# An antibody Fv against bacterial arsenate reductase

Target, arsenate reductase: MTLYGLPTCSLCAAALKAFAAADIAVTFRDIRADPLTAEEWAPLIHEFGSTLIDRKSPAYRSLSAFLRESDTDAQLLANPVLMARPVITDGTRFTLGWDAPQQAAWGL

Starting Fv, numbered sequentially along each chain: VH: EVQLAESGGGLVQPGGSLRLSCAASGFKFSRFPMHWVRQVTGNGLEWVSTISVEGGTQYSDSVKGRFTVSRENAKNALFLQINGLRAGDTAVYYCARDDGEDGTILDLWGRGTLVTVSS VL: DIQMTQSPSSLSASLGDRVTITCRASQTIGDDLNWYQQKPGKAPKLLIYGASGLFIGVPSRFSGSGSGTDFTLTISSLQPEDFATYYCQQNGRGTPLTFGQGTRLEIK

Predicted structure:
């Protein structure tokens, strides 16, 4: 099971703490320090589409007009910090965010 | 294995020069703004310089005109050329990675390199 | 420039104590404040970002609070590894980055 996020993301930290308290193993993937390849992005983009982009983030507000009009894959390859967080998957189940429905999906 | 390592410190006379280096490993260096921060022995931290992902630079007033920050992304390297050194420049110099989205968050620091300016 | 003033400059405490360190900005900085821990001979380490965000991997006994000009770092139950110097840092809103002068926490 993998959590995609940032070490300076409060929802990512909350999720990791919850999994640790439940003794559920999860691998943290820092998407800025260890960027995803186009092949790694593909299943996430397939699952979430354009909702994978956090349009309310500072990173989105800083995008050039050209990149703001680009497709989701081009945006994430240019700046992975645009990804809404956390994204959690075991390869079959995918969740985005850390509200009650996402917590329940992982038995929390 | 995610780390920063400074080098190039040493003992110099007033008015002298040094070139500090910072080697990055284990992360995508080109995606991060980088900073130099110094610490006088037994005392507080002072910001020295910033270089953005695009290569834009900023300097503290105490070092403007004397220090030059640069980066070589292909080599995962950050540099600080320090000229016209004074006694007040004696410090441990750290390089630090900025993981902030808006503003500065220094989430990874090197071990530091000591610069001593003889009196 | 924005001056950051920490209190106290040093303090002694026993294992298990609740410790509170404060940081005051010379003008309002919203929640743009980070906390660092530094042990002798070592580099600083990030603890808290954005006044209250717990950096990934930092023990939950550390917490941050405050906004505007007055900020607090709290250690809820002091452990042996917590004896260190703590620094606050304002987050660079259009001014040079500045750090507090440090608070040295010693074993009693």
């Amino acid at each position: 099971m993998t959590l995609y996020g940032l070490p300076t993301c409060s929802l990512c930290a909350a999720a990791l703490k919850a999994f640790a308290a439940a003794d559920i193993a999860v691998t943290f993937r820092d998407i800025r320090a260890d960027p995803l390849t186009a092949e790694e992005w593909a299943p996430l983009i397939h699952e979430f589409g354009s909702t994978l982009i956090d349009r309310k983030s500072p990173a989105y507000r800083s995008l050039s007009a050209f990149l703001r009009e680009s497709d989701t894959d081009a945006q994430l390859l240019a700046n992975p910090v645009l990804m809404a967080r956390p994204v959690i998957t075991d390869g079959t189940r995918f969740t985005l965010g850390w509200d009650a429905p996402q917590q329940a999906a992982w038995g929390l | 294995e995610v780390q920063l390592a400074e080098s190039g410190g040493g003992l110099v006379q007033p008015g002298g020069s040094l070139r500090l280096s910072c080697a990055a490993s284990g992360f995508k260096f080109s995606r991060f703004p980088m900073h130099w921060v110094r610490q006088v022995t037994g005392n507080g931290l002072e910001w020295v310089s910033t270089i953005s992902v695009e290569g834009g630079t900023q300097y503290s007033d105490s070092v403007k005109g004397r220090f030059t920050v640069s980066r070589e992304n292909a080599k995962n390297a950050l540099f600080l050329q320090i000229n016209g050194l004074r006694a007040g420049d004696t410090a441990v110099y750290y390089c630090a990675r900025d993981d902030g989205e808006d503003g500065t968050i220094l989430d990874l620091w090197g071990r530091g390199t000591l610069v001593t300016v003889s009196s | 420039d924005i001056q950051m003033t920490q209190s106290p400059s040093s303090l002694s405490a026993s294992l298990g104590d609740r410790v509170t360190i404060t940081c005051r900005a010379s003008q309002t900085i919203g929640d743009d404040l980070n906390w660092y821990q530094q042990k002798p001979g070592k580099a600083p380490k990030l603890l808290i970002y954005g006044a209250s965000g717990l950096f990934i991997g930092v023990p939950s006994r550390f917490s941050g609070s405050g906004s505007g000009t007055d900020f607090t770092l709290t250690i809820s139950s002091l452990q042996p590894e917590d004896f260190a110097t703590y620094y606050c840092q304002q987050n660079g809103r259009g001014t040079p980055l500045t750090f507090g002068q440090g608070t040295r926490l010693e074993i009693k």

Every structure and binding effect described here comes from prediction rather than measurement.

## Around target P7, T8 and R32

Problem: Can you tell me whether heavy-chain P33D and D99W, with light-chain Y49A, improve or worsen predicted binding?

Solution: They worsen it greatly, and no reliable pose emerges. Heavy-chain D99 normally forms a salt bridge with target R32, which P33 grazes, while light-chain Y49 hydrogen-bonds to the backbone of target T8, C9 and S10. Tryptophan cannot make that bridge, nor alanine those bonds, but this trial cannot apportion blame.

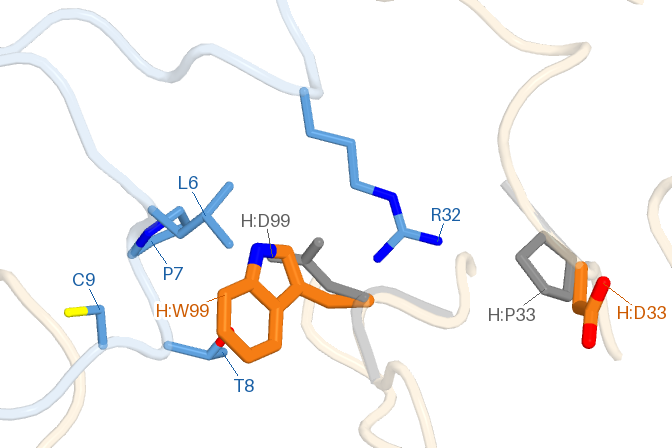
Heavy-chain D99W and P33D, overlaid on the earlier pose near target P7, T8 and R32, with old side chains gray, new ones orange and target residues blue. Here and below, any dashes link polar atoms that lie close in one sampled model; only those that persist from model to model count as bonds in the text.

Problem: Verdict on light-chain Y49W and L54I?

Solution: Neutral, by prediction, so the starting design stays. Tryptophan trades the tyrosine's hydrogen bonds for packing against target T8, C9 and S10, and heavy-chain D99 gains a backbone hydrogen bond to T8. Isoleucine, like leucine, only brushes target A13. The tyrosine hydroxyl seems replaceable.

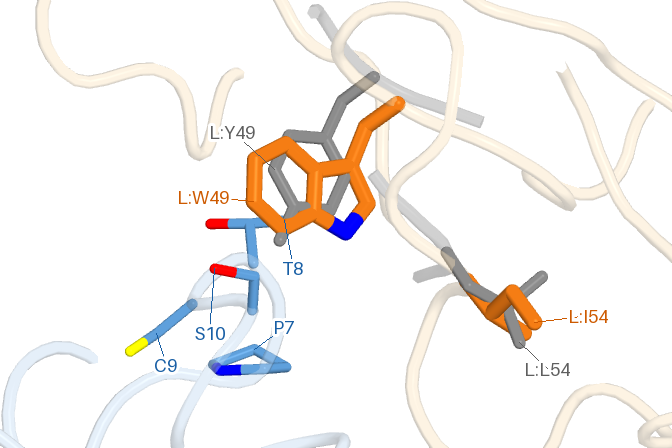
Light-chain Y49W and L54I beside target P7, T8, C9 and S10.

Problem: Compare a variant carrying heavy-chain F27W and R97P and light-chain F55Y with the working design: which should bind more tightly?

Solution: The working design, by far; the variant has no dependable pose. Heavy-chain F27 rests on target A33, which R97 skims, and light-chain F55 rests on target P7 and T8. Larger rings might crowd these spots, or proline might distort the base of CDR-H3.

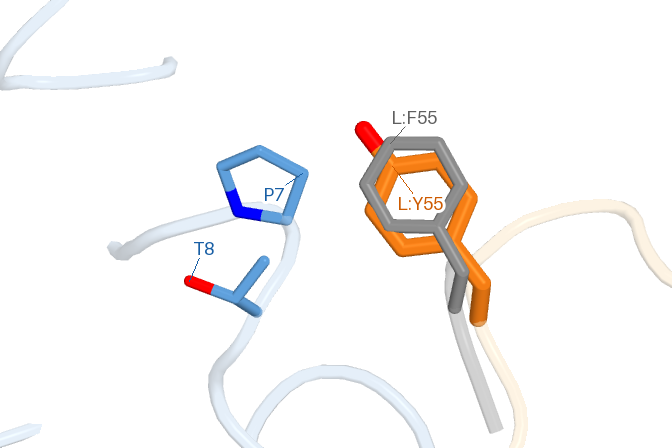
Light-chain F55Y, overlaid on the earlier pose beside target P7 and T8.

Problem: Is light-chain F55N a help, a hindrance, or neither for predicted binding?

Solution: A large hindrance, again without a credible pose. This swap comes alone, so it tells us about CDR-L2 position 55 itself. A small, polar asparagine presumably cannot replace the phenyl ring covering target P7 and T8.

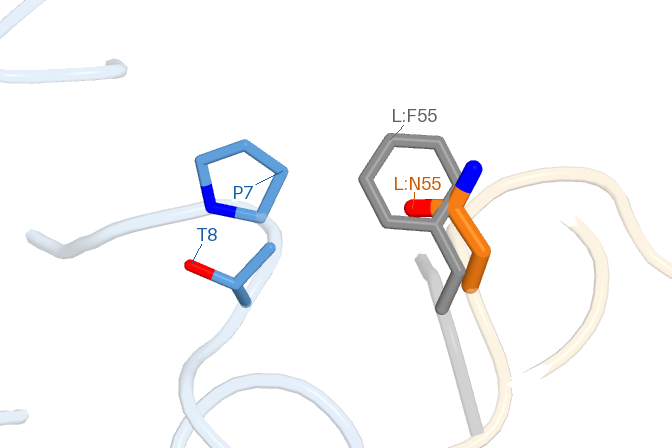
Light-chain F55N, overlaid on the earlier pose beside target P7 and T8.

## CDR-H3 and the surrounding loops

Problem: What's the binding verdict on heavy-chain D102E with light-chain Y49T and L54Q?

Solution: Favorable: binding is predicted to strengthen, and all three swaps enter the working design. Heavy-chain E102 still packs on target P58, and its extra length reaches a salt bridge with target R61.

Light-chain T49 gives up the tyrosine's hydrogen bonds and hardly meets target T8, which heavy-chain D99 now packs against. Light-chain Q54 exchanges a glancing contact with target A13 for a hydrogen bond to target K17, whose amine suits an amide partner. Light-chain V58 also gains a backbone hydrogen bond to K17. No single swap can claim the improvement.

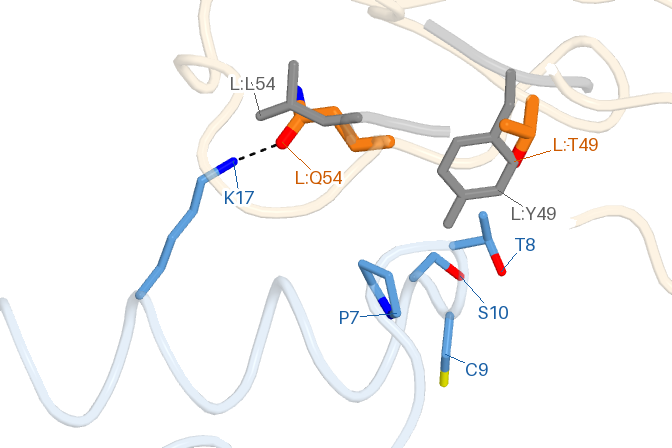
Light-chain Y49T and L54Q near target T8, C9, S10 and K17.

Problem: What happens when the binder carries heavy-chain R31M and light-chain G30S?

Solution: Predicted binding improves, and both are kept. In the working design, heavy-chain R31 lies against target P35. Methionine instead packs on target R32 and P80 and makes a backbone hydrogen bond to R32. A flexible, uncharged chain plausibly suits a proline ring and an arginine's hydrocarbon stem. Light-chain position 30 has no lasting target contact either way, though its contribution is not tested separately.

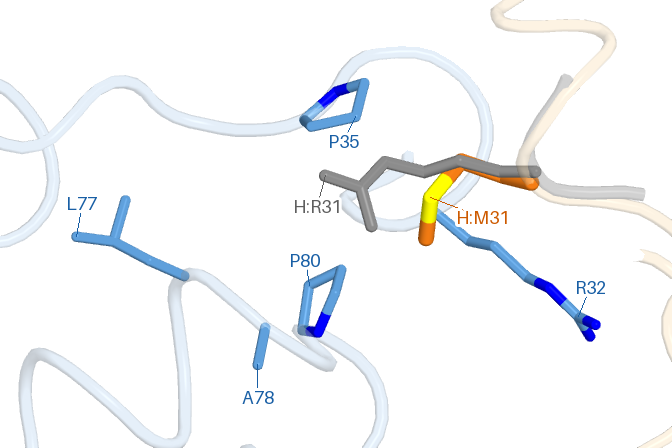
Heavy-chain R31M among target R32, P35, L77, A78 and P80.

Problem: Does heavy-chain D107E improve or worsen modelled binding?

Solution: It worsens it. The aspartate in CDR-H3 just grazes target P7; glutamate finds no stable contact, and heavy-chain M31 loses its packing on target R32. The longer acid may disturb how the loops sit.

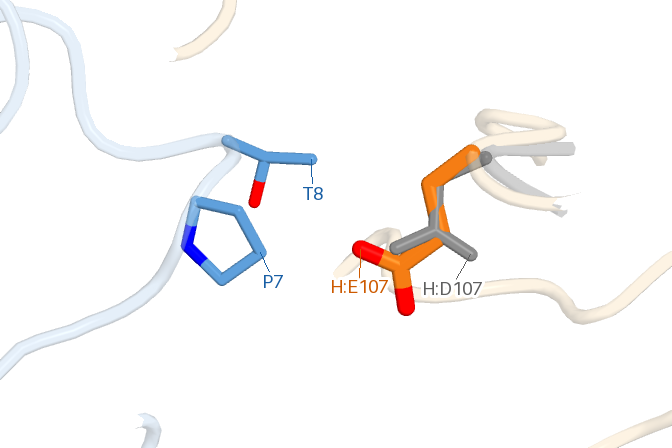
Heavy-chain D107E near target P7 and T8.

Problem: Verdict on heavy-chain M31L and E101D?

Solution: Detrimental, in the prediction. Leucine keeps the backbone bond to target R32 but not the packing on R32 and P80. Aspartate stays against target P58 but loses the salt bridge to target R85, and heavy-chain D99 loses its backbone bond to R32. Both replacements preserve chemical character but shorten reach, and either could be responsible.

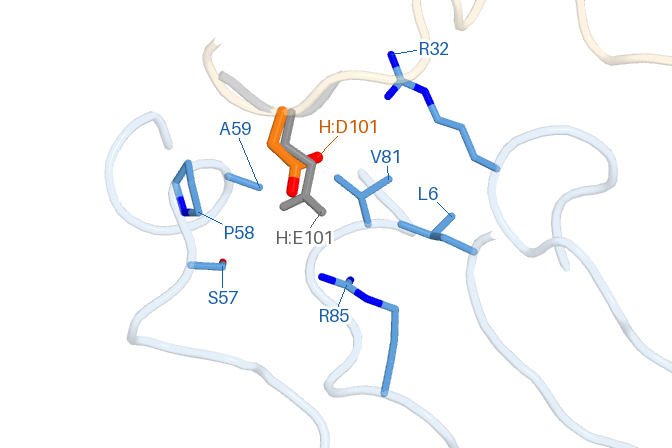
Heavy-chain E101D near target R32, P58, V81 and R85.

Problem: Compare heavy-chain E102D with the working design: which is expected to bind more tightly?

Solution: Neither; they look equivalent, and E102 stays. Aspartate keeps the packing on target P58 and drops the bridge to target R61. That bridge therefore seems worth little, which suggests that the earlier three-swap gain owes more to the light chain.

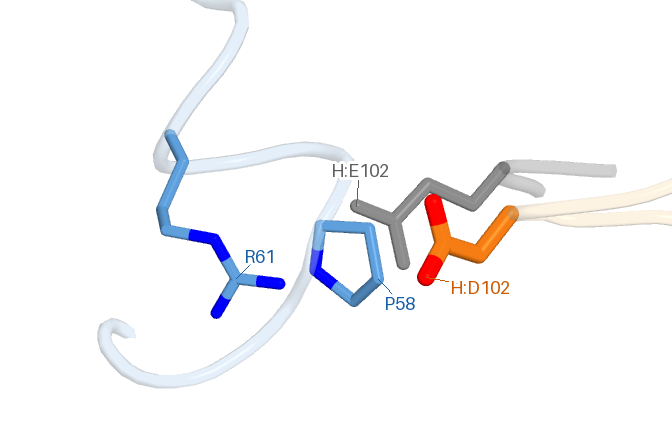
Heavy-chain E102D beside target P58 and R61.

## Facing target R32, P58 and the P7–S10 stretch

Problem: Could you give me your verdict on heavy-chain P33Y and E102P with light-chain F55W?

Solution: A major hindrance to predicted binding, with no trustworthy pose. Tyrosine adds bulk where heavy-chain P33 skims target R32, proline constrains CDR-H3 beside target P58, and tryptophan enlarges the ring on target P7 and T8. Any of these could spoil the fit.

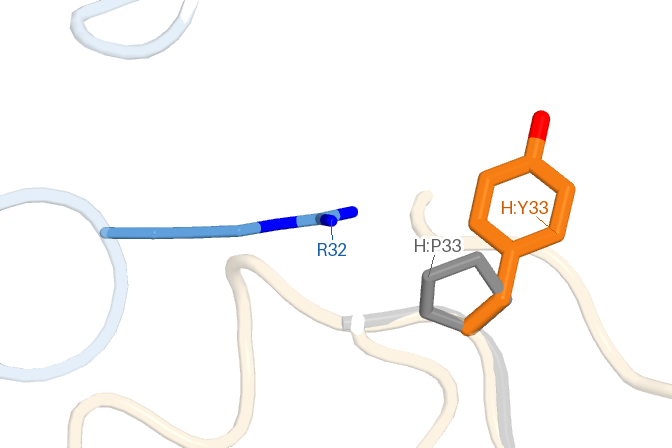
Heavy-chain P33Y, overlaid on the earlier pose beside target R32.

Problem: What's the binding verdict on heavy-chain M31W and E102W?

Solution: Unfavorable: far weaker binding is predicted, and the pose is uncertain. Methionine fits against target R32 and P80, and glutamate against target P58 and R61. A rigid indole may be too bulky at one or both sites.

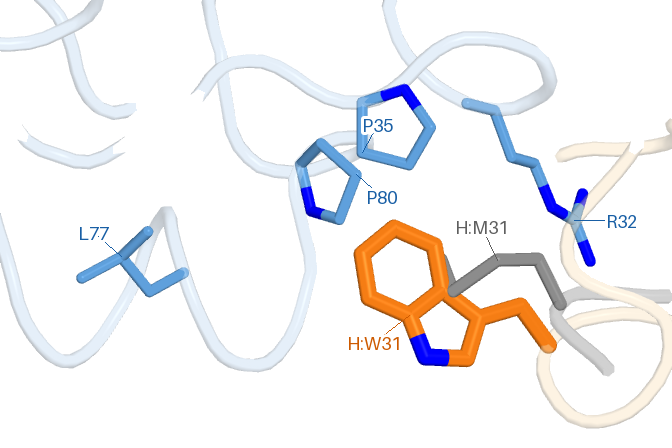
Heavy-chain M31W near target R32, P35, L77 and P80.

Problem: What happens to binding with heavy-chain D107T?

Solution: It is predicted to improve, and T107 joins the working design. A faint contact with target P7 becomes a faint one with target T8. Meanwhile, heavy-chain D99 loses its T8 packing and its salt bridge to target R32, and heavy-chain G100 loses its backbone bond to R32. These contacts do not explain the gain. Given the glutamate result, position 107 may prefer a short, uncharged side chain.

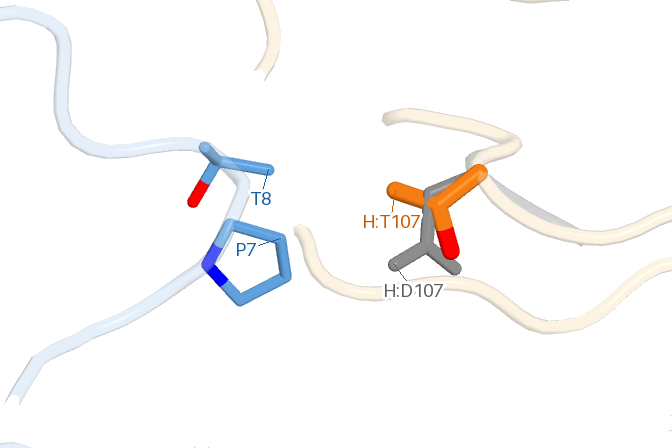
Heavy-chain D107T near target P7 and T8.

Problem: Can you tell me whether heavy-chain P33L with light-chain G53D improves or worsens predicted binding?

Solution: It worsens it. Leucine loses the proline's slight contact with target R32, while aspartate packs on target S10, which glycine scarcely reaches. Proline and glycine both influence backbone shape, so altered loops may outweigh the added packing.

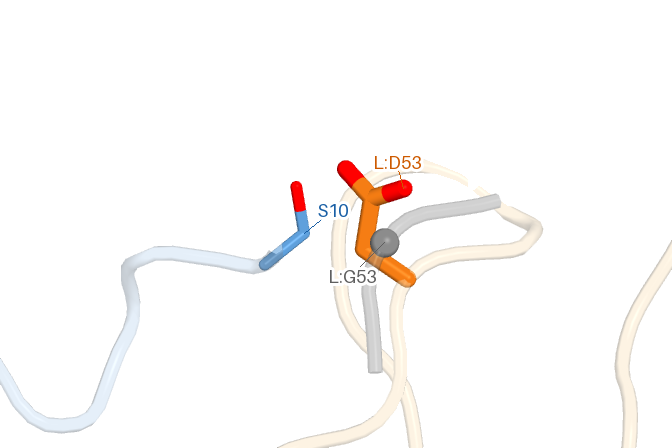
Light-chain G53D beside target S10.

## Across the heavy-chain loops

Problem: Verdict on heavy-chain V53L, Q58E and E102D?

Solution: Neutral, as modelled, and none is kept. Positions 53 and 58, in CDR-H2, make no persistent target contact before or after. D102 again holds target P58 without bridging to R61, further evidence that either acid serves.

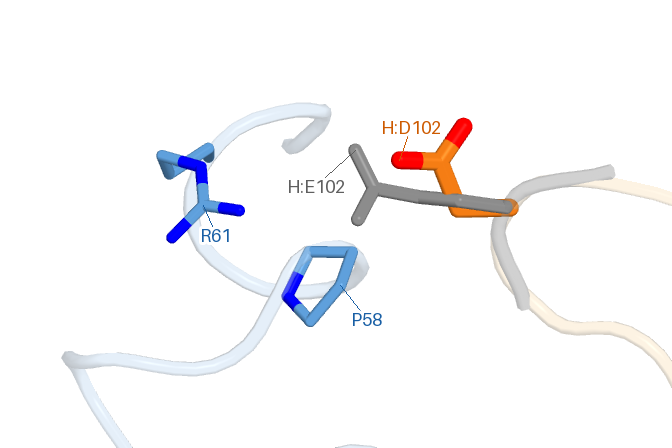
Heavy-chain E102D next to target P58 and R61.

Problem: Compare heavy-chain F27R with the working design: which should bind more tightly?

Solution: The working design. Arginine still packs on target A33, but heavy-chain K28 loses its backbone-to-backbone hydrogen bond with A33, and M31 its packing on target R32. The phenyl ring probably helps hold CDR-H1 in position for its neighbours.

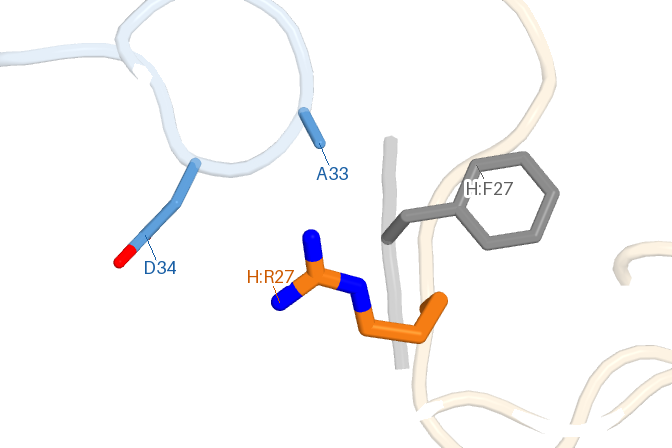
Heavy-chain F27R beside target A33 and D34.

Problem: Is heavy-chain D99V a help, a hindrance, or neither for predicted binding?

Solution: A severe hindrance. Valine keeps the backbone bond to target R32 and removes a negative charge near target D30, so the contacts do not account for the loss. Aspartate may support the shape of CDR-H3, or suit these polar surroundings better than a branched hydrocarbon.

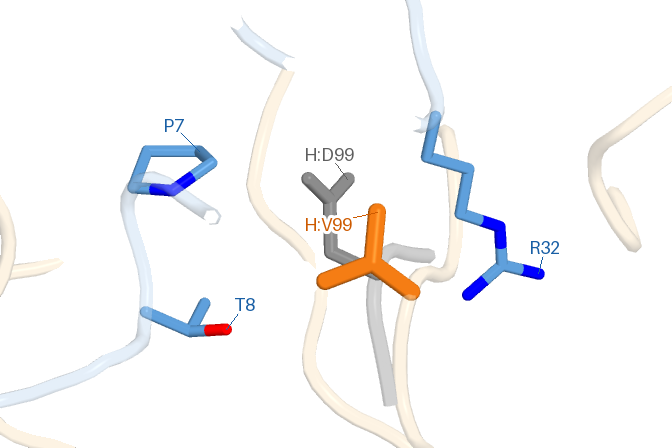
Heavy-chain D99V near target P7, T8 and R32.

## The whole interface

The best design carries heavy-chain R31M, D102E and D107T and light-chain G30S, Y49T and L54Q. It has a confidently modelled interface and is predicted to bind far better than the start.

Final Fv: VH: EVQLAESGGGLVQPGGSLRLSCAASGFKFSMFPMHWVRQVTGNGLEWVSTISVEGGTQYSDSVKGRFTVSRENAKNALFLQINGLRAGDTAVYYCARDDGEEGTILTLWGRGTLVTVSS VL: DIQMTQSPSSLSASLGDRVTITCRASQTISDDLNWYQQKPGKAPKLLITGASGQFIGVPSRFSGSGSGTDFTLTISSLQPEDFATYYCQQNGRGTPLTFGQGTRLEIK

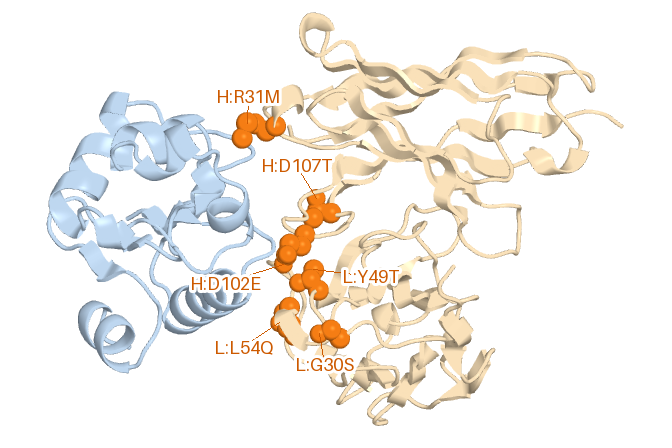
The final complex, with the target pale blue, the binder pale orange and side chains that differ from the start as orange spheres.

What does this target want? On the light chain, the predictions favor nonpolar cover for target P7: F55 lies over P7 and T8, while I56 bonds to the P7 backbone and packs on P7, L16 and F28. They also favor the combination of a small residue at 49 and a polar one at 54 that reaches target K17.

On the heavy chain, they favor F27 on target A33, with K28 and F32 alongside, and flexible M31 against target R32 and P80. In CDR-H3, they favor aspartate at 99, glutamate at 101 reaching target R85, either acid at 102 against target P58, and threonine over an acid at 107.

The clearest swaps to avoid are light-chain F55N and heavy-chain D99V, followed by heavy-chain F27R and D107E. Larger aromatics at heavy-chain 31 or 102 or light-chain 55, new prolines in CDR-H3, and replacements for heavy-chain P33 also fare poorly in the predictions, though each appears only alongside other swaps.